# Changing a minibinder against glutathione transferase

An arginine sits on a loop of the target, a glutathione transferase from leotiomyceta, and pairs with an aspartate near the end of a 65-residue, two-helix minibinder. The structures and all effects on binding described here are a prediction model's plausible guesses, and none has been measured.

Target sequence: MTMQPIFLWMTGPKQRAGPNPWKVVFLLEELGLPYELKVIDFSKVKSPPLTDLNPNGRVPVIEDPNRDLVLWESGAVLTYLVQEYDKDHVLTYTGGNEVHHLNQWLFFQTSGQGPYYGQAAWFRLLHSERVQSAIERYDNEVRRVLGVLEKALEGKEWLVGDKMTFADMAFVSYNSGVHLFFECQPGDGLKKFPNVEAWHRRMTSRDSWKKVLELQGTIEVNV

Starting binder: MDDDDEDLEERIERLLERFEERFSEYEERFMEELEDGDPEDREILEKWLKAARNWFMEVAFDEAQ

Here is the predicted structure of the unmutated complex.
């Protein structure tokens, strides 16, 4: 009768997990679900055991022994956890236009925010050449995405309805350092996007996110 | 070097070296403050740069998967 922990696969050592597994930790903590982290070395993500669970060779992946389920894609994982475990619908809507707007924002996060913030970081920091036009293109896309969020939050505390949902939470890990694309001075924050800044602070002030920050600083490879 | 000669660990080390080189360019703007700044201002700057490094590392290496 005791719920078994959900296993969450991510990569290590510290700072190598990427932003997507932290979306899942944030939600697991908000839901009060038992979980265990399976931390593999980043260099092994394209090999068994991870590729036996996810042919795309990326994290996060969950194993939920309570449902005999293996699932990957962070958006699908968030949706699953809320559907199966958010019984009182504290972090979701299940009907009306709200459920469709939740899906709209989740897909925007997974197709518009994550991949393009990733390209911005790649061309600035990892690409073998300095391709200035690519750097500028993706920095501008980061600003455009922030602009979409800023407009959507005008006069609102949350993206959908009147409460935090998993759709809001999905943006947090990618926005946690986004001010750095603007070459800001220490302390400047997201001054150009005050609605985004206030929204981000509402979420990052929660105990669940403070737990994410603690884990980010302490995870070690254990598989 | 072609793909058959490079293992994932060597690729990751090269990416880390490039990350460090390019991130250090951001840090150069603050070198005087990091070395000689007042203790309180230096602590704030160090925390900000550490958070920035951690976030860029997370996002950039997610693309390397």
């Amino acid at each position: 009768m005791t719920m078994q922990p959900i296993f969450l696969w991510m990569t290590g050592p510290k700072q190598r997990a990427g932003p997507n597994p932290w979306k899942v930790v944030f939600l697991l903590e908000e839901l009060g679900l038992p979980y265990e982290l399976k931390v593999i070395d980043f260099s092994k993500v394209k090999s068994p055991p991870l590729t036996d669970l996810n042919p795309n060779g990326r994290v996060p992946v969950i194993e939920d022994p309570n449902r005999d389920l293996v699932l990957w894609e962070s958006g699908a994982v968030l949706t699953y956890l809320v559907q199966e475990y958010d019984k009182d619908h504290v972090l979701t809507y299940t009907g009306g236009n709200e459920v469709h707007h939740l899906n709209q924002w989740l897909f925007f996060q997974t197709s518009g925010q994550g991949p393009y913030y990733g390209q911005a970081a790649w061309f600035r920091l990892l690409h073998s050449e300095r391709v200035q036009s690519a750097i500028e293109r993706y920095d501008n896309e980061v600003r455009r995405v922030l602009g979409v969020l800023e407009k959507a939050l005008e006069g609102k505390e949350w993206l959908v309805g009147d409460k935090m949902t998993f759709a809001d939470m999905a943006f947090v890990s990618y926005n946690s350092g986004v001010h750095l694309f603007f070459e800001c001075q220490p302390g400047d924050g997201l001054k150009k996007f005050p609605n985004v800044e206030a929204w981000h602070r509402r979420m990052t002030s929660r105990d669940s996110w403070k737990k994410v920050l603690e884990l980010q600083g302490t995870i070690e490879v254990n598989v | 070097m072609d793909d058959d000669d490079e293992d994932l660990e060597e690729r990751i080390e090269r990416l880390l070296e490039r990350f460090e080189e390019r991130f250090s360019e951001y840090e150069e703007r603050f070198m005087e403050e990091l070395e000689d700044g007042d203790p309180e201002d230096r602590e704030i700057l160090e925390k900000w740069l550490k958070a920035a490094r951690n976030w860029f590392m997370e996002v950039a290496f997610d693309e390397a998967q």

Each variant changes the baseline, meaning the best binder so far, and is compared with it.

## V59→Q and E63→Q

Problem: In binder helix 2, V59 touches target P19, A121 and Y174, while E63 lies against target G118 and W122. What happens when both become glutamine?

Solution: The variant scores below the baseline and is dropped. Q63 keeps the same partners, but Q59 loses target P19. A polar amide may suit that largely nonpolar spot poorly, though neither change is isolated.

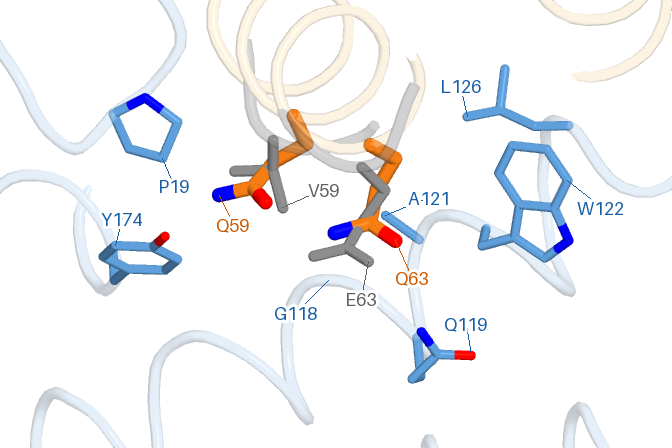
V59→Q and E63→Q, with old side chains gray, new ones orange, and target residues including P19, W122 and Y174 blue. These views use one predicted model apiece and draw its polar contacts as dashes; only those that persist from model to model count as bonds in the text.

## F56→M, A64→L and Q65→L

Problem: F56 in helix 2 contacts target L125, L180 and F181. A64 and the terminal Q65 touch target F42, and Q65 hydrogen-bonds to target R58 and V59. How do methionine and two leucines fare?

Solution: They bring a large predicted loss and are discarded. M56 and L64 retain their neighbors. L65 reaches target V45 and K46 but gives up the bond to target V59, and binder D62 loses its backbone bond to target R58. Disturbed hydrogen bonding could contribute, as could the missing aromatic ring.

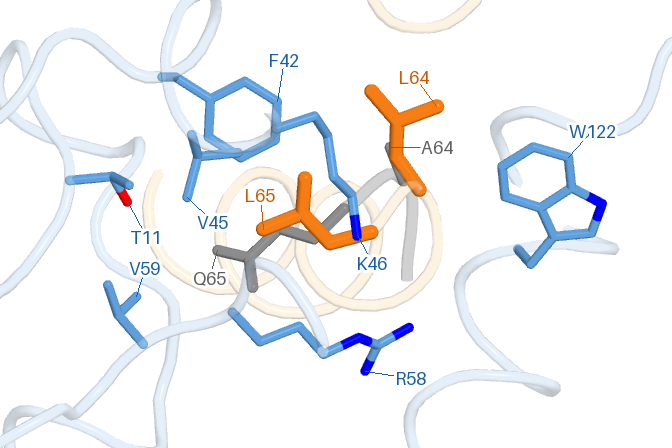
Q65→L and A64→L beside target F42, K46, R58 and V59.

## W48→K

Problem: W48 in helix 2 rests on target H179, L180, C184 and P186. What does lysine do here?

Solution: Predicted binding is about the same, so the baseline stays. K48 touches only target P186, while binder Y26 picks up target L180, C184 and P186, perhaps compensating for the lost ring.

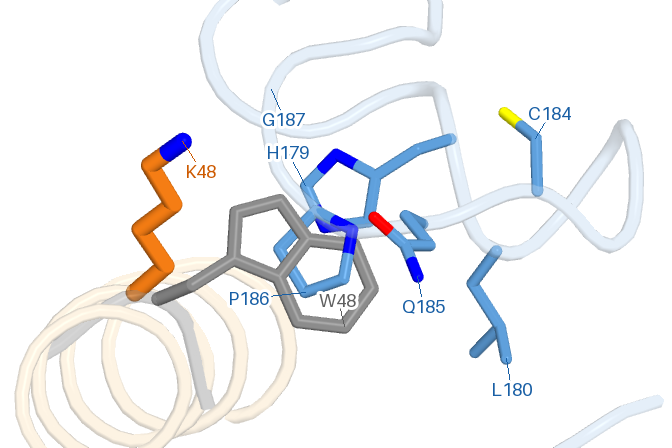
W48→K with target H179, L180, C184 and P186.

## W55→Y and D62→E

Problem: In helix 2, W55 hydrogen-bonds to the target backbone at S173 and Y174. D62 forms a salt bridge with target R58 and bonds to target Y174. How do two conservative changes compare?

Solution: The pair is predicted to bind worse and is set aside. Y55 keeps the backbone bond to target Y174. E62 keeps the salt bridge but bonds to target N20 instead of Y174, and binder V59 loses packing. Either change could be responsible on this evidence.

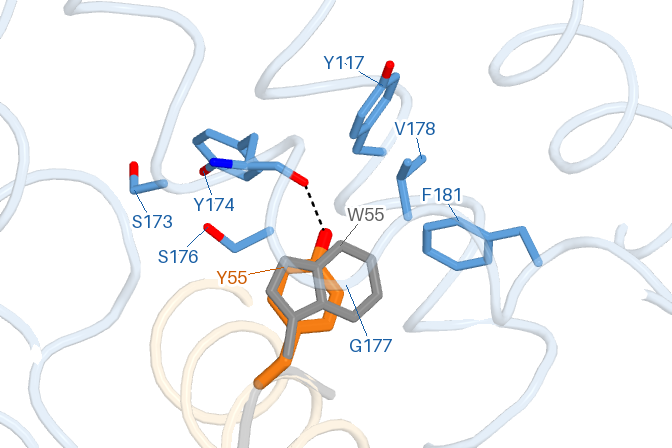
W55→Y among target S173, Y174, G177 and F181.

## W55→Y

Problem: Binder W55 also nestles against target Y174, S176, G177, V178 and F181. What if it alone becomes tyrosine?

Solution: This variant scores above the baseline and replaces it. Y55 keeps those neighbors, adds target L180 and bonds to the backbone of target Y174, while binder D62 gains a bond to target N20. The smaller polar ring seems to fit well. The previous variant differs only by D62→E, suggesting that glutamate's extra length was the liability.

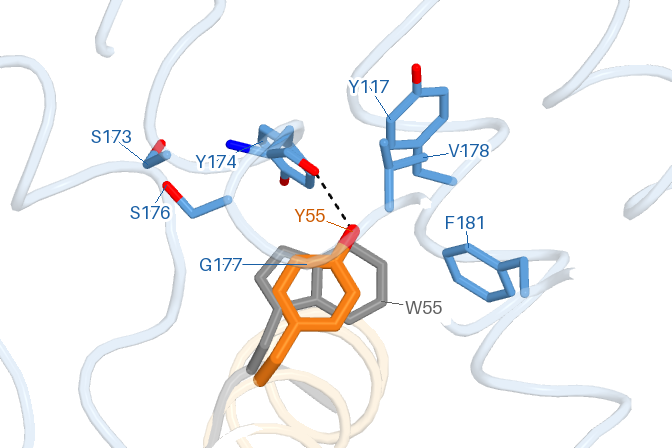
W55→Y with target Y174, S176, V178 and F181.

## F30→R

Problem: F30 in helix 1 only grazes the target loop at C184, Q185 and P186. Does arginine make a difference?

Solution: The variant scores level with the baseline and is not adopted. R30 hydrogen-bonds to target Q185 and the C184 backbone, but these bonds may merely replace ones made with water.

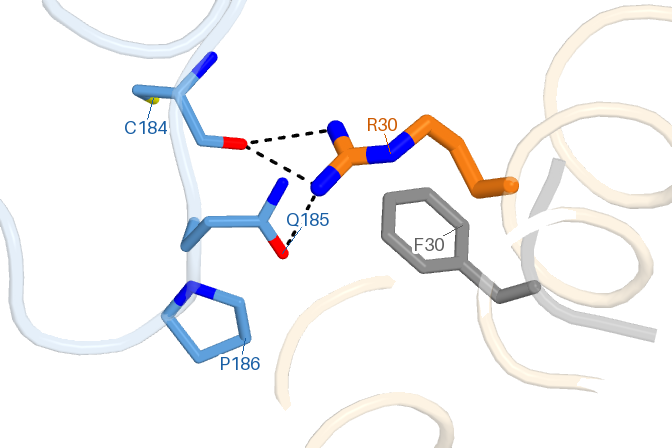
F30→R beside target C184, Q185 and P186.

## N54→V and Y55→L

Problem: In helix 2, N54 touches target Q15, and Y55 bonds to the target backbone at Y174. What follows when both become aliphatic?

Solution: A predicted loss leaves the baseline in place. The binder shifts on the target, V54 adds target G18 and P19, and L55 packs without the hydrogen bond. Losing the polar ring is a plausible cause, although valine's part cannot be separated.

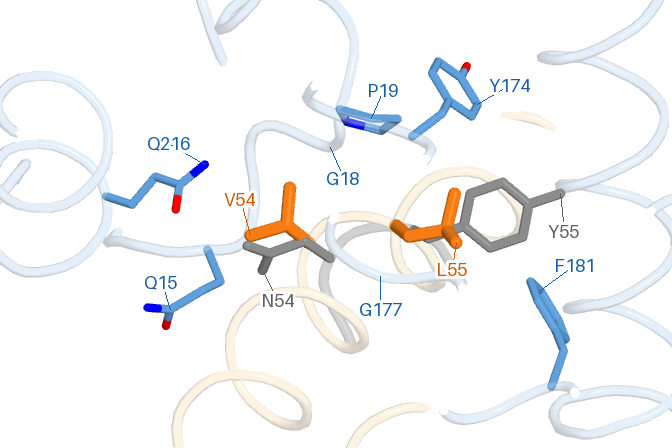
Y55→L and N54→V near target Q15, P19 and Y174, with the old binder laid onto the new pose.

## I12→E and L16→Q

Problem: In helix 1, I12 contacts target F42 and S43, and L16 leans on target R16. How do polar replacements fare?

Solution: They give a predicted gain and enter the baseline. Both hydrogen-bond to target Q15, and E12 pairs with target K14 despite the nearby negative charge of target D41. Binder E58 gains a salt bridge to target R16. This polar target loop probably prefers polar partners, though the credit belongs to the pair.

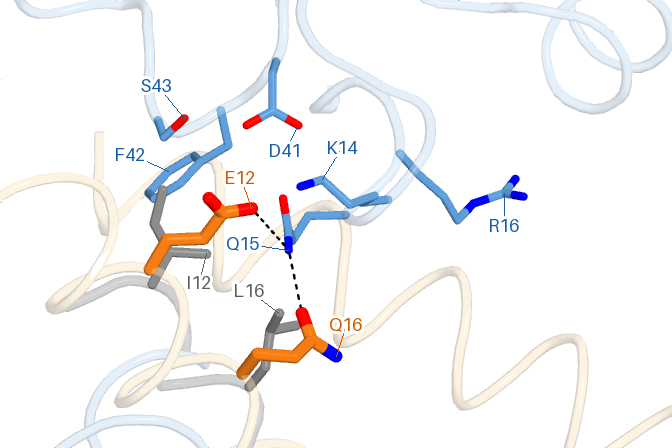
I12→E and L16→Q with target K14, Q15, R16 and D41.

## E58→G

Problem: E58 in helix 2 touches target G18 and forms that salt bridge with target R16. What if its side chain is removed?

Solution: The prediction hardly moves, and E58 stays. G58 only brushes the target loop, so the salt bridge apparently adds little net benefit.

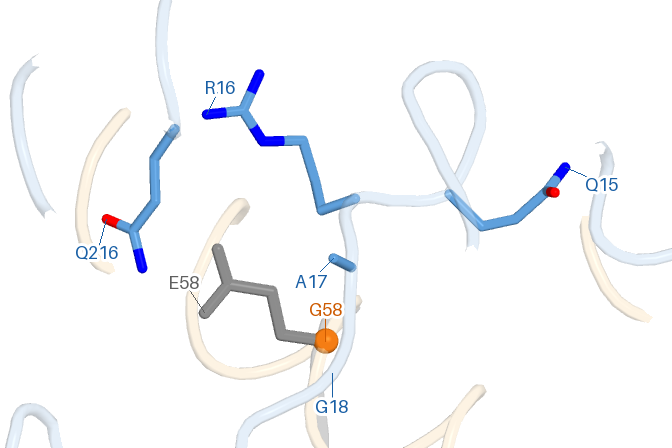
E58→G beside target Q15, R16, A17 and G18.

## F30→R, W48→K and E63→A

Problem: Binder F30 skims target C184 through P186, W48 covers that stretch and target L180, and E63 meets target G118 and W122. What comes of changing all three?

Solution: The combination is predicted to bind better and becomes the baseline. R30 forms a salt bridge with target E183, K48 touches target P186, and A63 retains target G118. Binder Y26 gains target H179 and L180. F30→R and W48→K were each neutral on earlier baselines, so the gain may reflect cooperation, the alanine, or both.

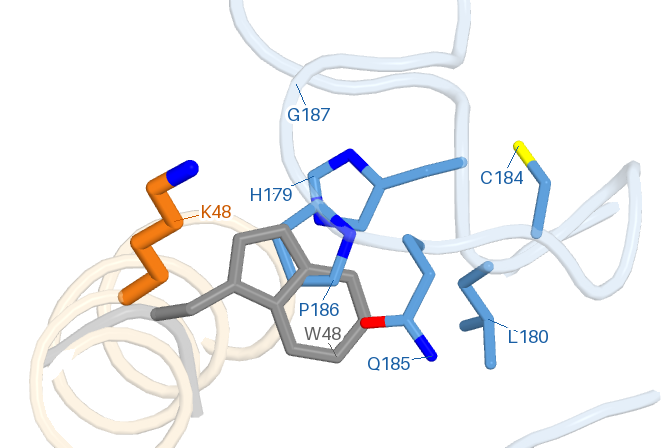
W48→K near target L180, C184, Q185 and P186.

## E12→S, Y55→T and D62→W

Problem: Binder E12 bonds to target Q15, Y55 to the target backbone at S173, Y174 and G177, and D62 to target N20, R58 and Y174. How do two smaller side chains and a larger one compare?

Solution: The variant scores far below the baseline and is rejected. S12 scarcely reaches the target, T55 touches only target S176, and W62 lies against target P19, G114, G118 and Y174 without aspartate's polar bonds. The added packing probably cannot repay the bonds lost at all three positions.

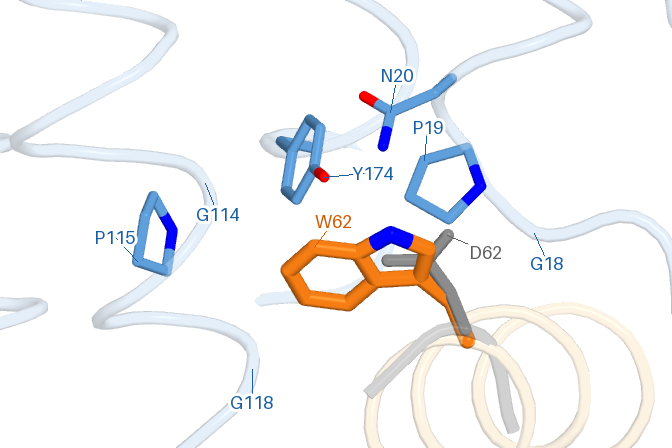
D62→W among target P19, N20, G118 and Y174.

## E25→H

Problem: E25 in helix 1 forms a salt bridge with target R130. What is the effect of histidine?

Solution: There is no clear predicted gain or loss, and E25 remains. H25 makes no lasting contact, and binder E21 also loses its bridge to target R130. These charge pairs seem dispensable, perhaps because water competes for them.

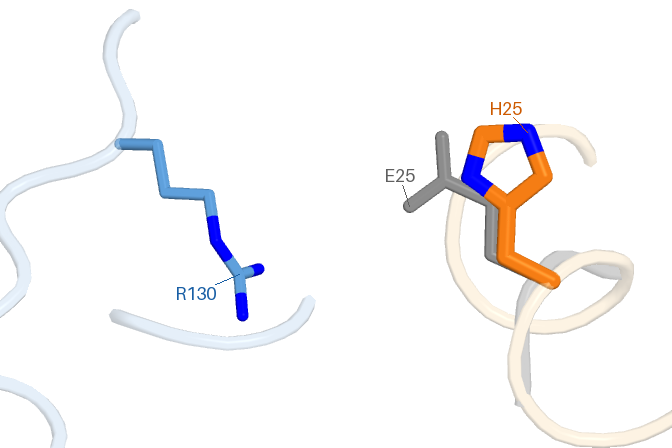
E25→H beside target R130.

## E9→D, Y26→L and L49→Q

Problem: In helix 1, E9 just reaches target S43, while Y26 contacts target H179 and L180 and bonds to the C184 backbone. L49 in helix 2 touches target P186. How does this trio of changes fare?

Solution: The predicted loss is large, so the baseline holds. D9 bonds to target S43 but sits near the like-charged target D41. L26 and Q49 largely disengage, and binder R30 loses its bridge to target E183. A loosened hold on target H179 through P186 is a likely reason, with no single change isolated.

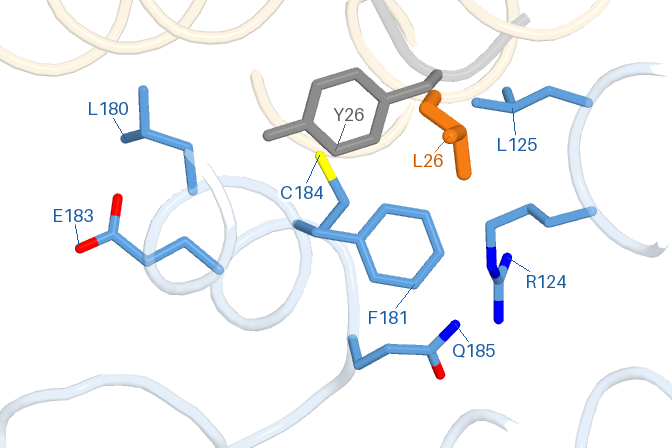
Y26→L with target R124, L125, L180 and C184.

## E12→Y, R22→L and L49→F

Problem: Binder E12 bonds to target Q15, and L49 touches target P186. R22 in helix 1 lies against target L125 and R130 and bonds to the H127 backbone. What do tyrosine, leucine and phenylalanine do?

Solution: This variant is predicted to bind far worse and is dropped. The model cannot place it reliably on the target, so contacts cannot explain the result.

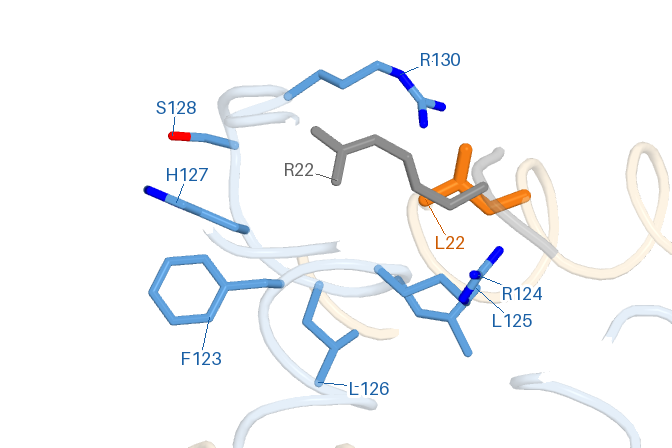
R22→L with target L125, H127 and R130.

## A60→L

Problem: A60 in helix 2 sits against target L125 and L126. What happens with a larger nonpolar side chain?

Solution: The variant scores far below the baseline, which keeps alanine. L60 retains only target L126, and binder A52 and F56 lose target H179 and V178, respectively. Despite new contacts elsewhere, leucine probably crowds a closely fitting spot and disturbs the seating of the helix.

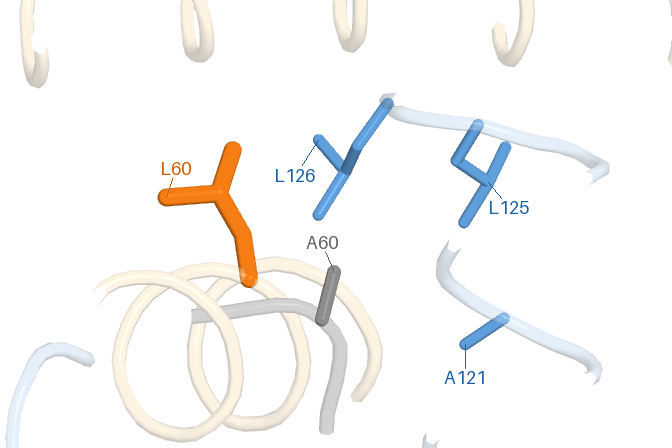
A60→L beside target A121, L125 and L126.

## The resulting design

The best design comes from the F30→R, W48→K and E63→A variant, which also carries W55→Y, I12→E and L16→Q. It is predicted to bind far better than the starting binder, with a confidently modelled interface.

Final binder: MDDDDEDLEEREERLQERFEERFSEYEERRMEELEDGDPEDREILEKKLKAARNYFMEVAFDAAQ

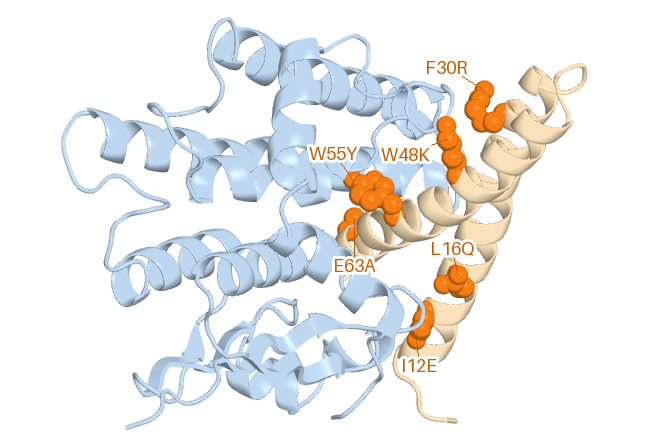
The whole final complex, with the target pale blue, the binder pale orange and side chains that differ from the start as orange spheres.

## What this target wants

The predictions favor a closely seated binder helix 2. Tyrosine at 55 supplies a ring that bonds to the target backbone, and aspartate at 62 links target N20, R58 and Y174. Position 60 appears to need a small side chain. Nonpolar F56 and V59 and the hydrogen-bonding Q65 look worth keeping, though they were changed only in groups.

On helix 1, the predictions favor polar E12 and Q16 together, facing target Q15. Binder Y26 and R30, with L49 from helix 2, hold the target stretch from H179 to P186, although R30 brings a predicted gain only in the variant with K48 and A63. The salt bridges from binder E25 and E58 seem optional.

The changes to avoid are added bulk at binder position 60, a longer acid at 62, and combinations that trade the hydrogen bonds of positions 26, 55, 62 or 65 for nonpolar side chains.